Fitting a nanobody to the small subunit of exodeoxyribonuclease 7

A helical surface that mixes oily side chains with charged ones poses an awkward chemical problem. A binder gains by covering leucine, valine and methionine, but pays for stripping water from nearby charges unless it offers them new partners. The target here, the small subunit of exodeoxyribonuclease 7 from Actinomycetes, presents such a surface.

Target sequence: MTNAGTDDANADVREFGYERARDELVNVVKMLEQGGLDLDDSLQLWERGEALAQRCEEHLAGARERVEQALSLTDDEDEDDEYEDEDED

The starting binder is a 120-residue nanobody: QVQLQESGGGLVQPGGSLRLSCAASGLISSSNAMSWYRQAPGKERELVATTFYGSPLTQYADSVKGRFTISRDNAKNTVSLQMNSLKPEDTAVYYCNLNEVEGGEAYEYWGQGTQVTVSS

Computed backbone of the complex, before any changes:
């Protein structure tokens, strides 16, 4: 085992993109839901889930900011009109 | 679509050892957990061990801690269960299980099972 310091096990989460962090979080939650874990194992898994959830939130905050910037740049009537006329002649 | 194929089961005497293997075909997502479950006659299926891709965590049922070791080889898409100091109560059908997440959705797959019998 190469973990003389186990902080590397969750430090890698800082490098995860959104999709990887989300998908690993879903796995972690599913394994916690399965049960059968002792307290120490459950705590370790929960701590990884916390790190993954925080990483996801970081990405979502960044994406929200970029969407708000894009909407600000297109704020002056770039939306489609809400109705259309059919020409019934 | 993922298929799981177990191997390595058999008949062994108490105190003996076996190594189970599970080969996954079509494994694509790096966000997955592979587990071994077992079901003895007349009993509910129970978790034996779990390993995660992307984490050093391994998890074991209390009844097998210290005797069983789960490991995986990502290059071969296989997970193994080394079973030492086997007891008659370890007799069961052992099932490989894969939980993978793709696009935020979880998918679960089971192998057909392999029989382990511990008897003298």
């Amino acid at each position: 085992m190469t973990n003389a310091g186990t902080d590397d096990a969750n430090a890698d989460v800082r490098e995860f993109g959104y999709e990887r962090a989300r998908d690993e979080l879903v796995n972690v939650v599913k394994m916690l839901e399965q049960g059968g874990l002792d307290l120490d194992d459950s705590l370790q898994l929960w701590e990884r889930g916390e790190a993954l959830a925080q990483r996801c939130e970081e990405h979502l905050a960044g994406a929200r900011e970029r969407v708000e910037q894009a909407l600000s740049l297109t704020d002056d009537e770039d939306e489609d009109d809400e109705y259309e006329d059919e020409d019934e002649d | 679509q993922v298929q799981l194929q177990e191997s390595g089961g058999g008949l062994v005497q108490p105190g003996g050892s076996l190594r189970l293997s599970c080969a996954a075909s079509g494994l694509i997502s790096s966000s997955n957990a592979m587990s071994w479950y077992r079901q003895a006659p007349g009993k509910e299926r129970e978790l034996v061990a779990t390993t995660f891709y992307g984490s050093p965590l391994t998890q074991y049922a209390d009844s097998v801690k210290g005797r069983f070791t789960i490991s995986r080889d990502n290059a071969k898409n296989t997970v193994s269960l080394q079973m030492n100091s086997l007891k008659p109560e370890d007799t069961a059908v052992y099932y490989c299980n894969l939980n993978e997440v793709e696009g935020g959705e979880a998918y679960e797959y089971w192998g057909q099972g392999t029989q382990v019998t511990v008897s003298s």

All structures and effects come from computation, and none from experiment. Residues are numbered sequentially along each chain, not by an antibody scheme, and CDR1, CDR2 and CDR3 are the nanobody's variable loops. Every substitution is in the binder, and each variant is built on and compared with the best design so far.

Problem: If G104D goes into the binder, is the complex more or less stable?

Solution: Less stable, by prediction. Gly104 in CDR3 hydrogen-bonds through its backbone to target Asp23, and with aspartate the binder cannot be placed reliably. An acid probably sits poorly beside another acid.

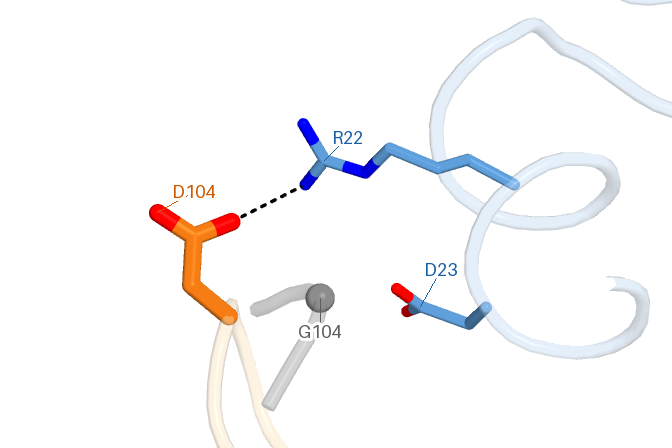
G104D near target Arg22 and Asp23, with the old side chain in gray, the new one in orange and target residues in blue. Each close-up shows one of several predicted models, with close polar atoms joined by dashes; only those that persist from model to model count as bonds in the text.

Problem: Is the variant with V101R and G104K predicted to bind more strongly?

Solution: No, it is predicted to bind more weakly. Val101 in CDR3 rests against target Asp23, Val26 and Asn27, and Gly104 bonds to that same aspartate. Positive charges might seem a natural match, but no dependable binding geometry emerges. Either substitution could be responsible.

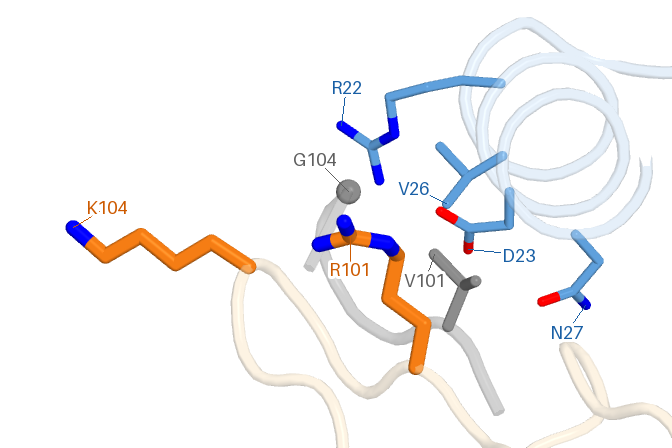
V101R and G104K with target Arg22, Asp23, Val26 and Asn27.

Problem: In terms of binding, is S31K an improvement or a regression?

Solution: A predicted regression. Ser31 in CDR1 lies against target Asp23 and makes a backbone hydrogen bond to target Asn27. Lysine leaves the binder's placement uncertain, perhaps because its length outweighs any attraction to the acid.

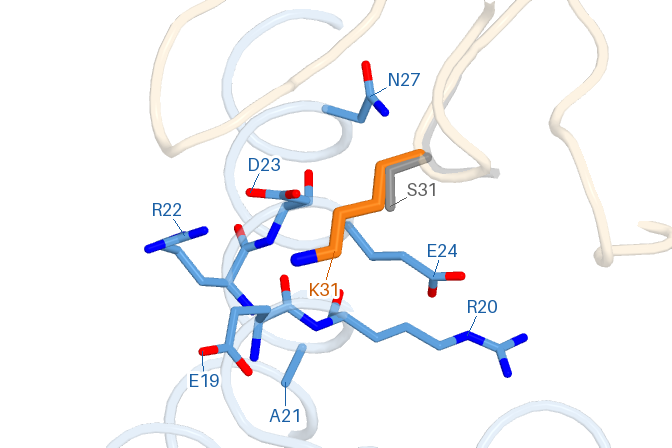
S31K overlaid on the earlier design's pose, near target Arg20, Asp23, Glu24 and Asn27.

Problem: Gain, loss or no change from G103L?

Solution: Essentially no change in predicted binding. Gly103 in CDR3 only grazes target Arg22 and Asp23. Leucine hydrogen-bonds to Asp23 through its backbone, so the added side chain seems to contribute little. Glycine stays.

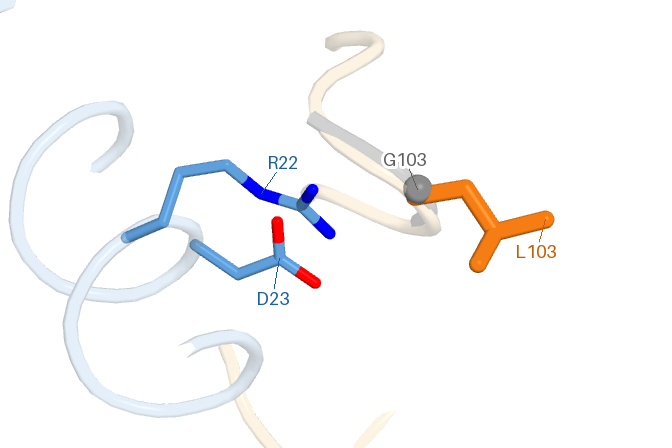
G103L beside target Arg22 and Asp23.

Problem: Would Q59K make the complex more or less stable?

Solution: Less stable, as modelled. Gln59 in CDR2 leans on target Leu37 and Asp41, while the lysine variant has no well-defined docking position. Lysine could in principle pair with the aspartate, but a charge beside the leucine may be costly.

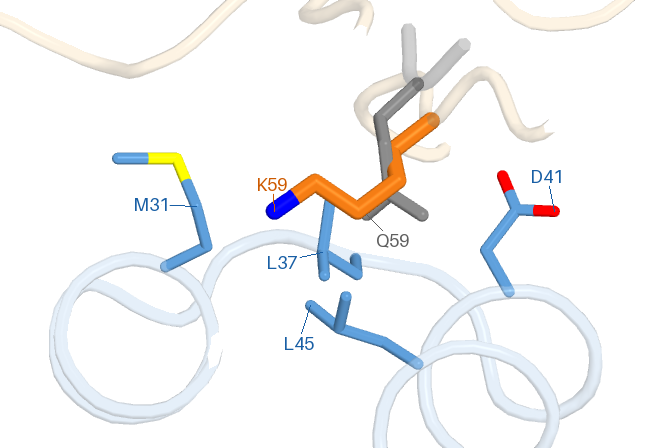
Q59K with target Met31, Leu37, Asp41 and Leu45.

Problem: Is the V101F variant expected to bind more strongly?

Solution: No, weaker binding is expected. Valine fits against target Asp23, Val26 and Asn27, whereas phenylalanine yields no trustworthy arrangement. Together with the earlier arginine variant, this suggests limited room at binder position 101.

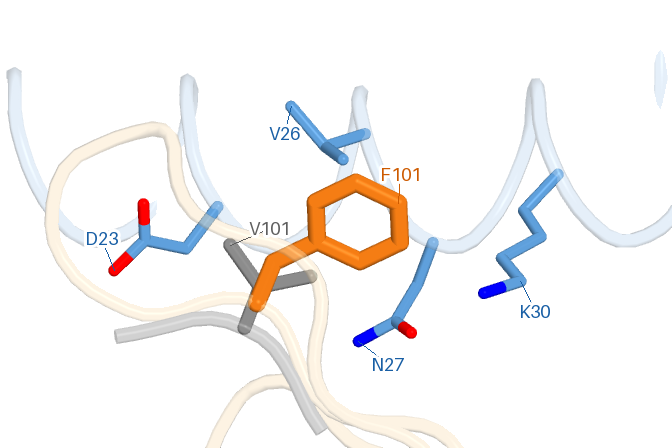
V101F overlaid on the earlier design's pose, with target Asp23, Val26, Asn27 and Lys30.

Problem: Is P56G an improvement or a regression over the best design so far?

Solution: A predicted improvement, and it is carried forward. Pro56 in CDR2 touches target Ala9, while glycine has no lasting contact. Elsewhere, binder Tyr60 gains a backbone-to-backbone hydrogen bond with target Asp38. Removing the rigid proline ring may let the neighboring strand settle against the target's loop.

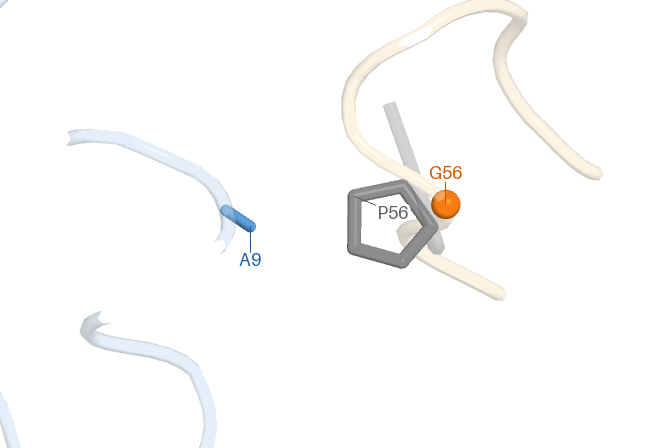
P56G near target Ala9.

Problem: Gain, loss or no change from S31I together with S55R?

Solution: A large predicted loss. Binder Ser31 now meets target Asp23 and Glu24, and Ser55 in CDR2 meets target Arg48. The variant's geometry is unresolved. An oily group among acids and an arginine facing another arginine are both plausible causes, which this pair cannot separate.

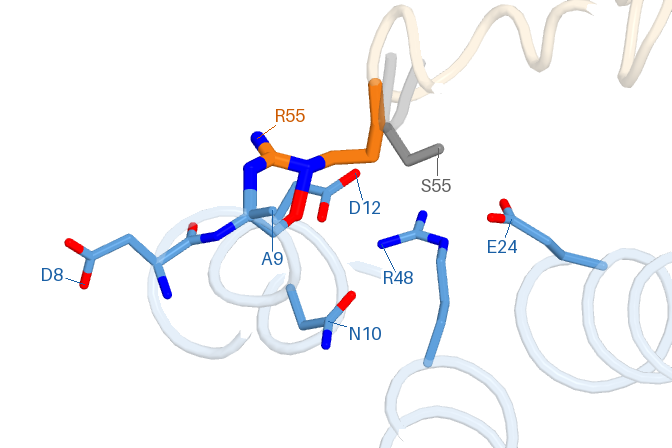
S55R with nearby target residues, including Glu24 and Arg48.

Problem: With F52L in the binder, is the complex more or less stable?

Solution: Less stable, by prediction. Phe52 in CDR2 spans target Val28, Met31 and Leu45, but leucine reaches only the methionine. Being hydrophobic is apparently not enough, and the ring's breadth seems necessary to cover this patch.

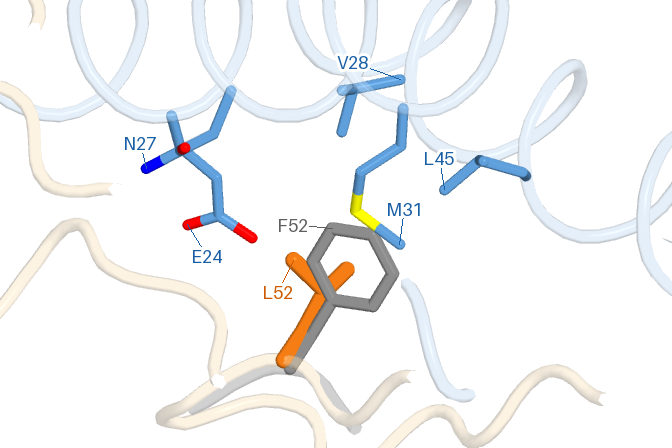
F52L with target Val28, Met31 and Leu45.

Problem: Is the S31N variant predicted to bind more strongly?

Solution: No, its predicted binding is weaker. Serine nestles against target Asp23 and Glu24, and asparagine gives no reliable picture of the complex. Since asparagine is also polar and neutral, size is the likelier difficulty.

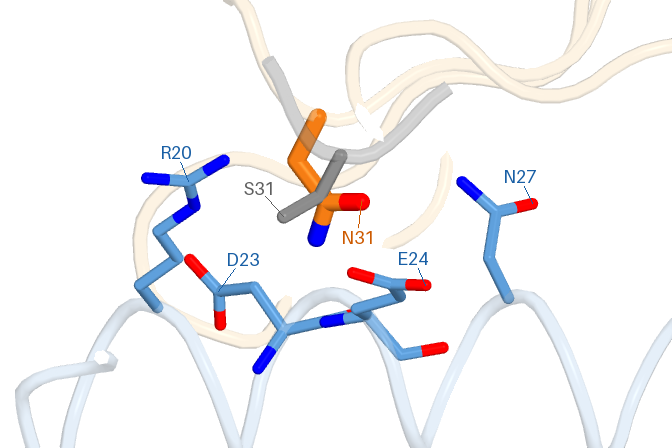
S31N with target Arg20, Asp23, Glu24 and Asn27.

Problem: For binding, is S31L an improvement or a regression?

Solution: A large predicted regression. Serine's contacts with target Asp23 and Glu24 give way to an uncertain placement. Leucine probably adds two burdens, crowding the site and shielding acids from water without offering a hydrogen bond.

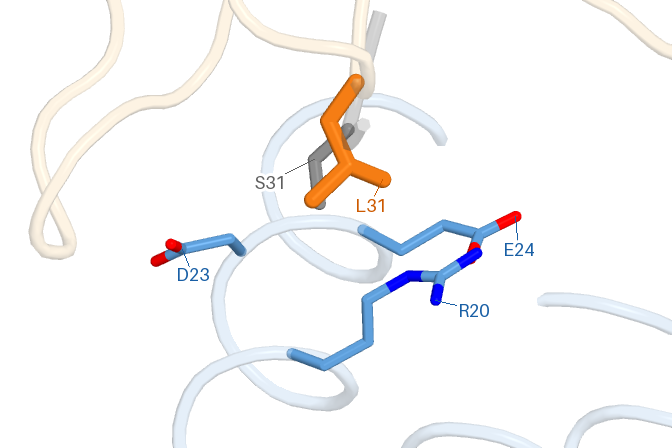
S31L with target Arg20, Asp23 and Glu24.

Problem: Gain, loss or no change from T58N?

Solution: A computed gain, so T58N joins P56G. Thr58 in CDR2 only brushes target Asp41 and Gln44, and asparagine brushes just the aspartate. Over in CDR3, binder Glu108 gains a salt bridge to target Lys30. That pairing may help, but the local contacts do not explain the result.

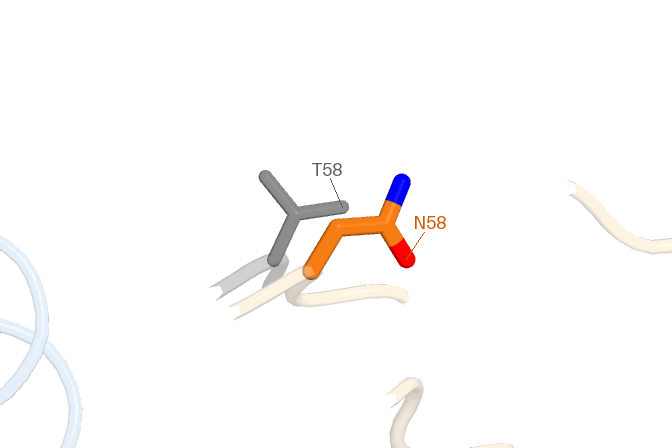
T58N, with no target residue close enough to draw.

Problem: If E102Y goes in, is the complex more or less stable?

Solution: Less stable, as computed. Both residues at this CDR3 position hardly reach target Asp23. Binder Gln59 picks up contact with target Leu45, while binder Ser31 loses its backbone hydrogen bond to target Asn27. The effect looks indirect, and its cause is unclear.

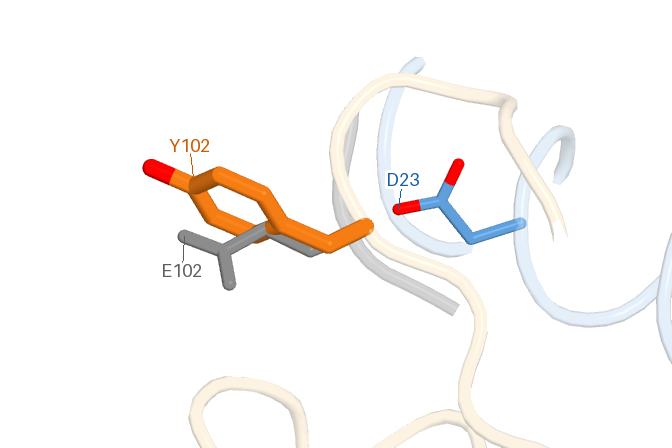
E102Y near target Asp23.

Problem: Is the N32S variant expected to bind more strongly?

Solution: Yes, stronger binding is expected, and N32S is kept. Old and new residues in CDR1 both skim target Asn27. Neighboring Ser31 loses its contact with target Glu24 and its backbone bond to target Asn27. The contacts do not account for the gain, but they suggest that this bond is dispensable.

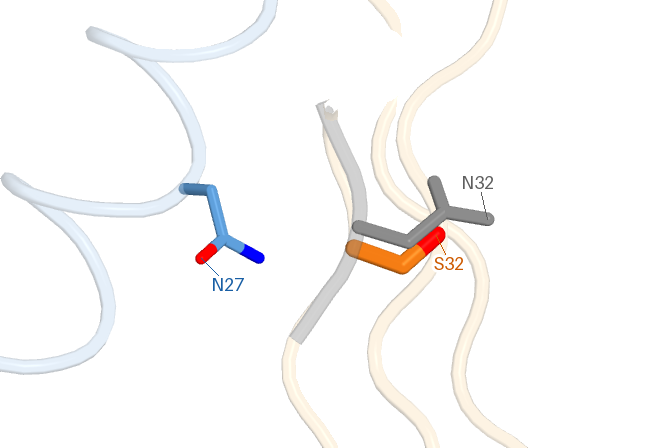
N32S near target Asn27.

Problem: Is F52M with E108V an improvement or a regression?

Solution: A predicted regression. Binder Phe52 covers target Met31 and Leu45, whereas its replacement shifts to target Asn27 and Val28. Valine gives up Glu108's salt bridge to target Lys30 and finds no steady partner. Hydrogen bonds from binder Gln59 to the target Asp41 backbone and from binder Asn99 to Lys30 also disappear. Binder Ser31 regains its bond to Asn27 and binder Ala106 meets Lys30, apparently without compensating. Neither substitution can be blamed alone.

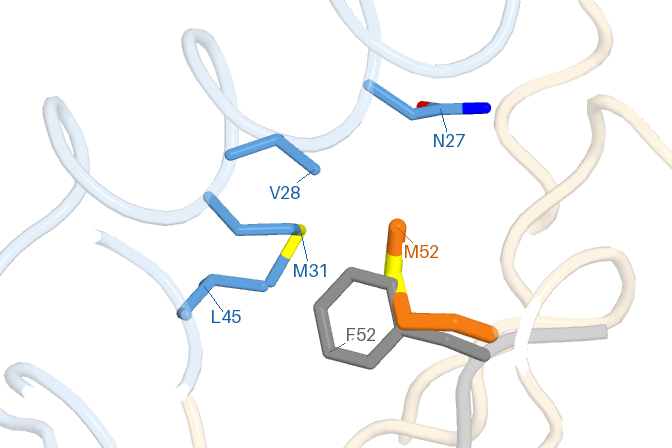
F52M with target Asn27, Val28, Met31 and Leu45.

Problem: Gain, loss or no change from S31R?

Solution: A predicted loss. Arginine keeps serine's contact with target Asp23 but also presses against target Arg20, bringing positive charges together. Repulsion probably adds to this position's apparent intolerance of larger side chains.

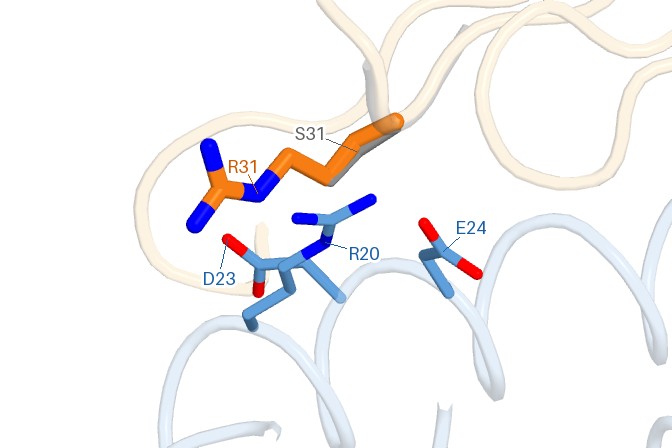
S31R with target Arg20, Asp23 and Glu24.

Problem: Would S55T leave the complex more or less stable?

Solution: Less stable, as modelled. Serine and threonine both lie against target Arg48. Binder Leu47 gains contact with target Gly36, while binder Thr50 loses touch with target Met31. The extra methyl group may nudge CDR2 away from the hydrophobic patch.

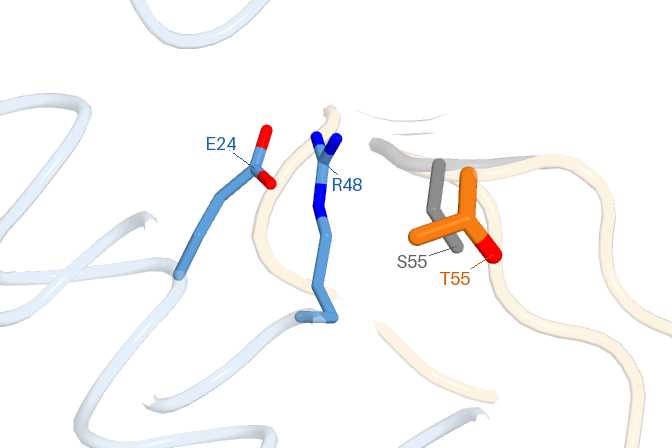
S55T with target Glu24 and Arg48.

Problem: Is the variant with Q59V and A106E predicted to bind more strongly?

Solution: Yes, predicted binding strengthens, and both are kept. Valine preserves Gln59's packing against target Leu37 and Asp41, though not its hydrogen bond to the Asp41 backbone. In CDR3, Ala106 scarcely reaches target Val26 and Lys30, whereas glutamate rests on the valine and forms a salt bridge with the lysine.

Elsewhere, binder Ser31 recovers its backbone bond to target Asn27, which gains contact with binder Ala33 and loses it with binder Val101. Binder Tyr37 settles against target Gln34, and binder Leu47 leaves target Leu37. The new salt bridge is an attractive explanation, but neither substitution is tested alone.

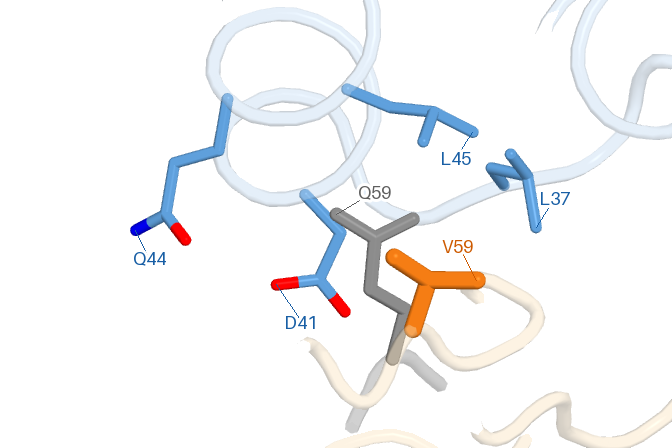
Q59V with target Leu37, Asp41, Gln44 and Leu45.

The best design overall carries N32S, P56G, T58N, Q59V and A106E. It is predicted to bind far better than the starting nanobody, and its interface is modelled with confidence.

Final sequence: QVQLQESGGGLVQPGGSLRLSCAASGLISSSSAMSWYRQAPGKERELVATTFYGSGLNVYADSVKGRFTISRDNAKNTVSLQMNSLKPEDTAVYYCNLNEVEGGEEYEYWGQGTQVTVSS

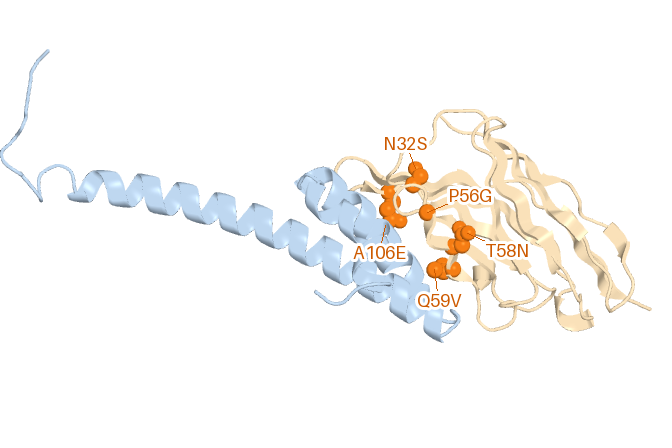
The final complex, with the target in pale blue, the binder in pale orange and side chains that differ from the start as orange spheres.

What does this target want from a binder? The predictions favor a broad aromatic ring at binder position 52, over target Val28, Met31 and Leu45, supported by binder Leu47, Thr50 and Leu57. They favor compact, uncharged side chains on either side, with Val59 against target Leu37 and Val101 against target Val26.

Around that core, the favored design pairs binder Glu106 and Glu108 with target Lys30, and binder Lys65 with target Asp38 and Asp41. Hydrogen bonds link binder Tyr37 to target Gln34, binder Asn99 to target Asn27, and the binder Tyr60 backbone to target Asp38. Binder Ser32, Gly56 and Asn58 are preferred despite little direct contact, so their benefit is probably indirect.

The predictions also favor keeping binder Ser31, Ser55 and Gly104 small. They argue against bulk at position 101, against trading away the ring at 52, and especially against large oily residues at 31. A nearby target acid is not reason enough to add a positive charge, since every variant here that introduces lysine or arginine is predicted to bind more weakly.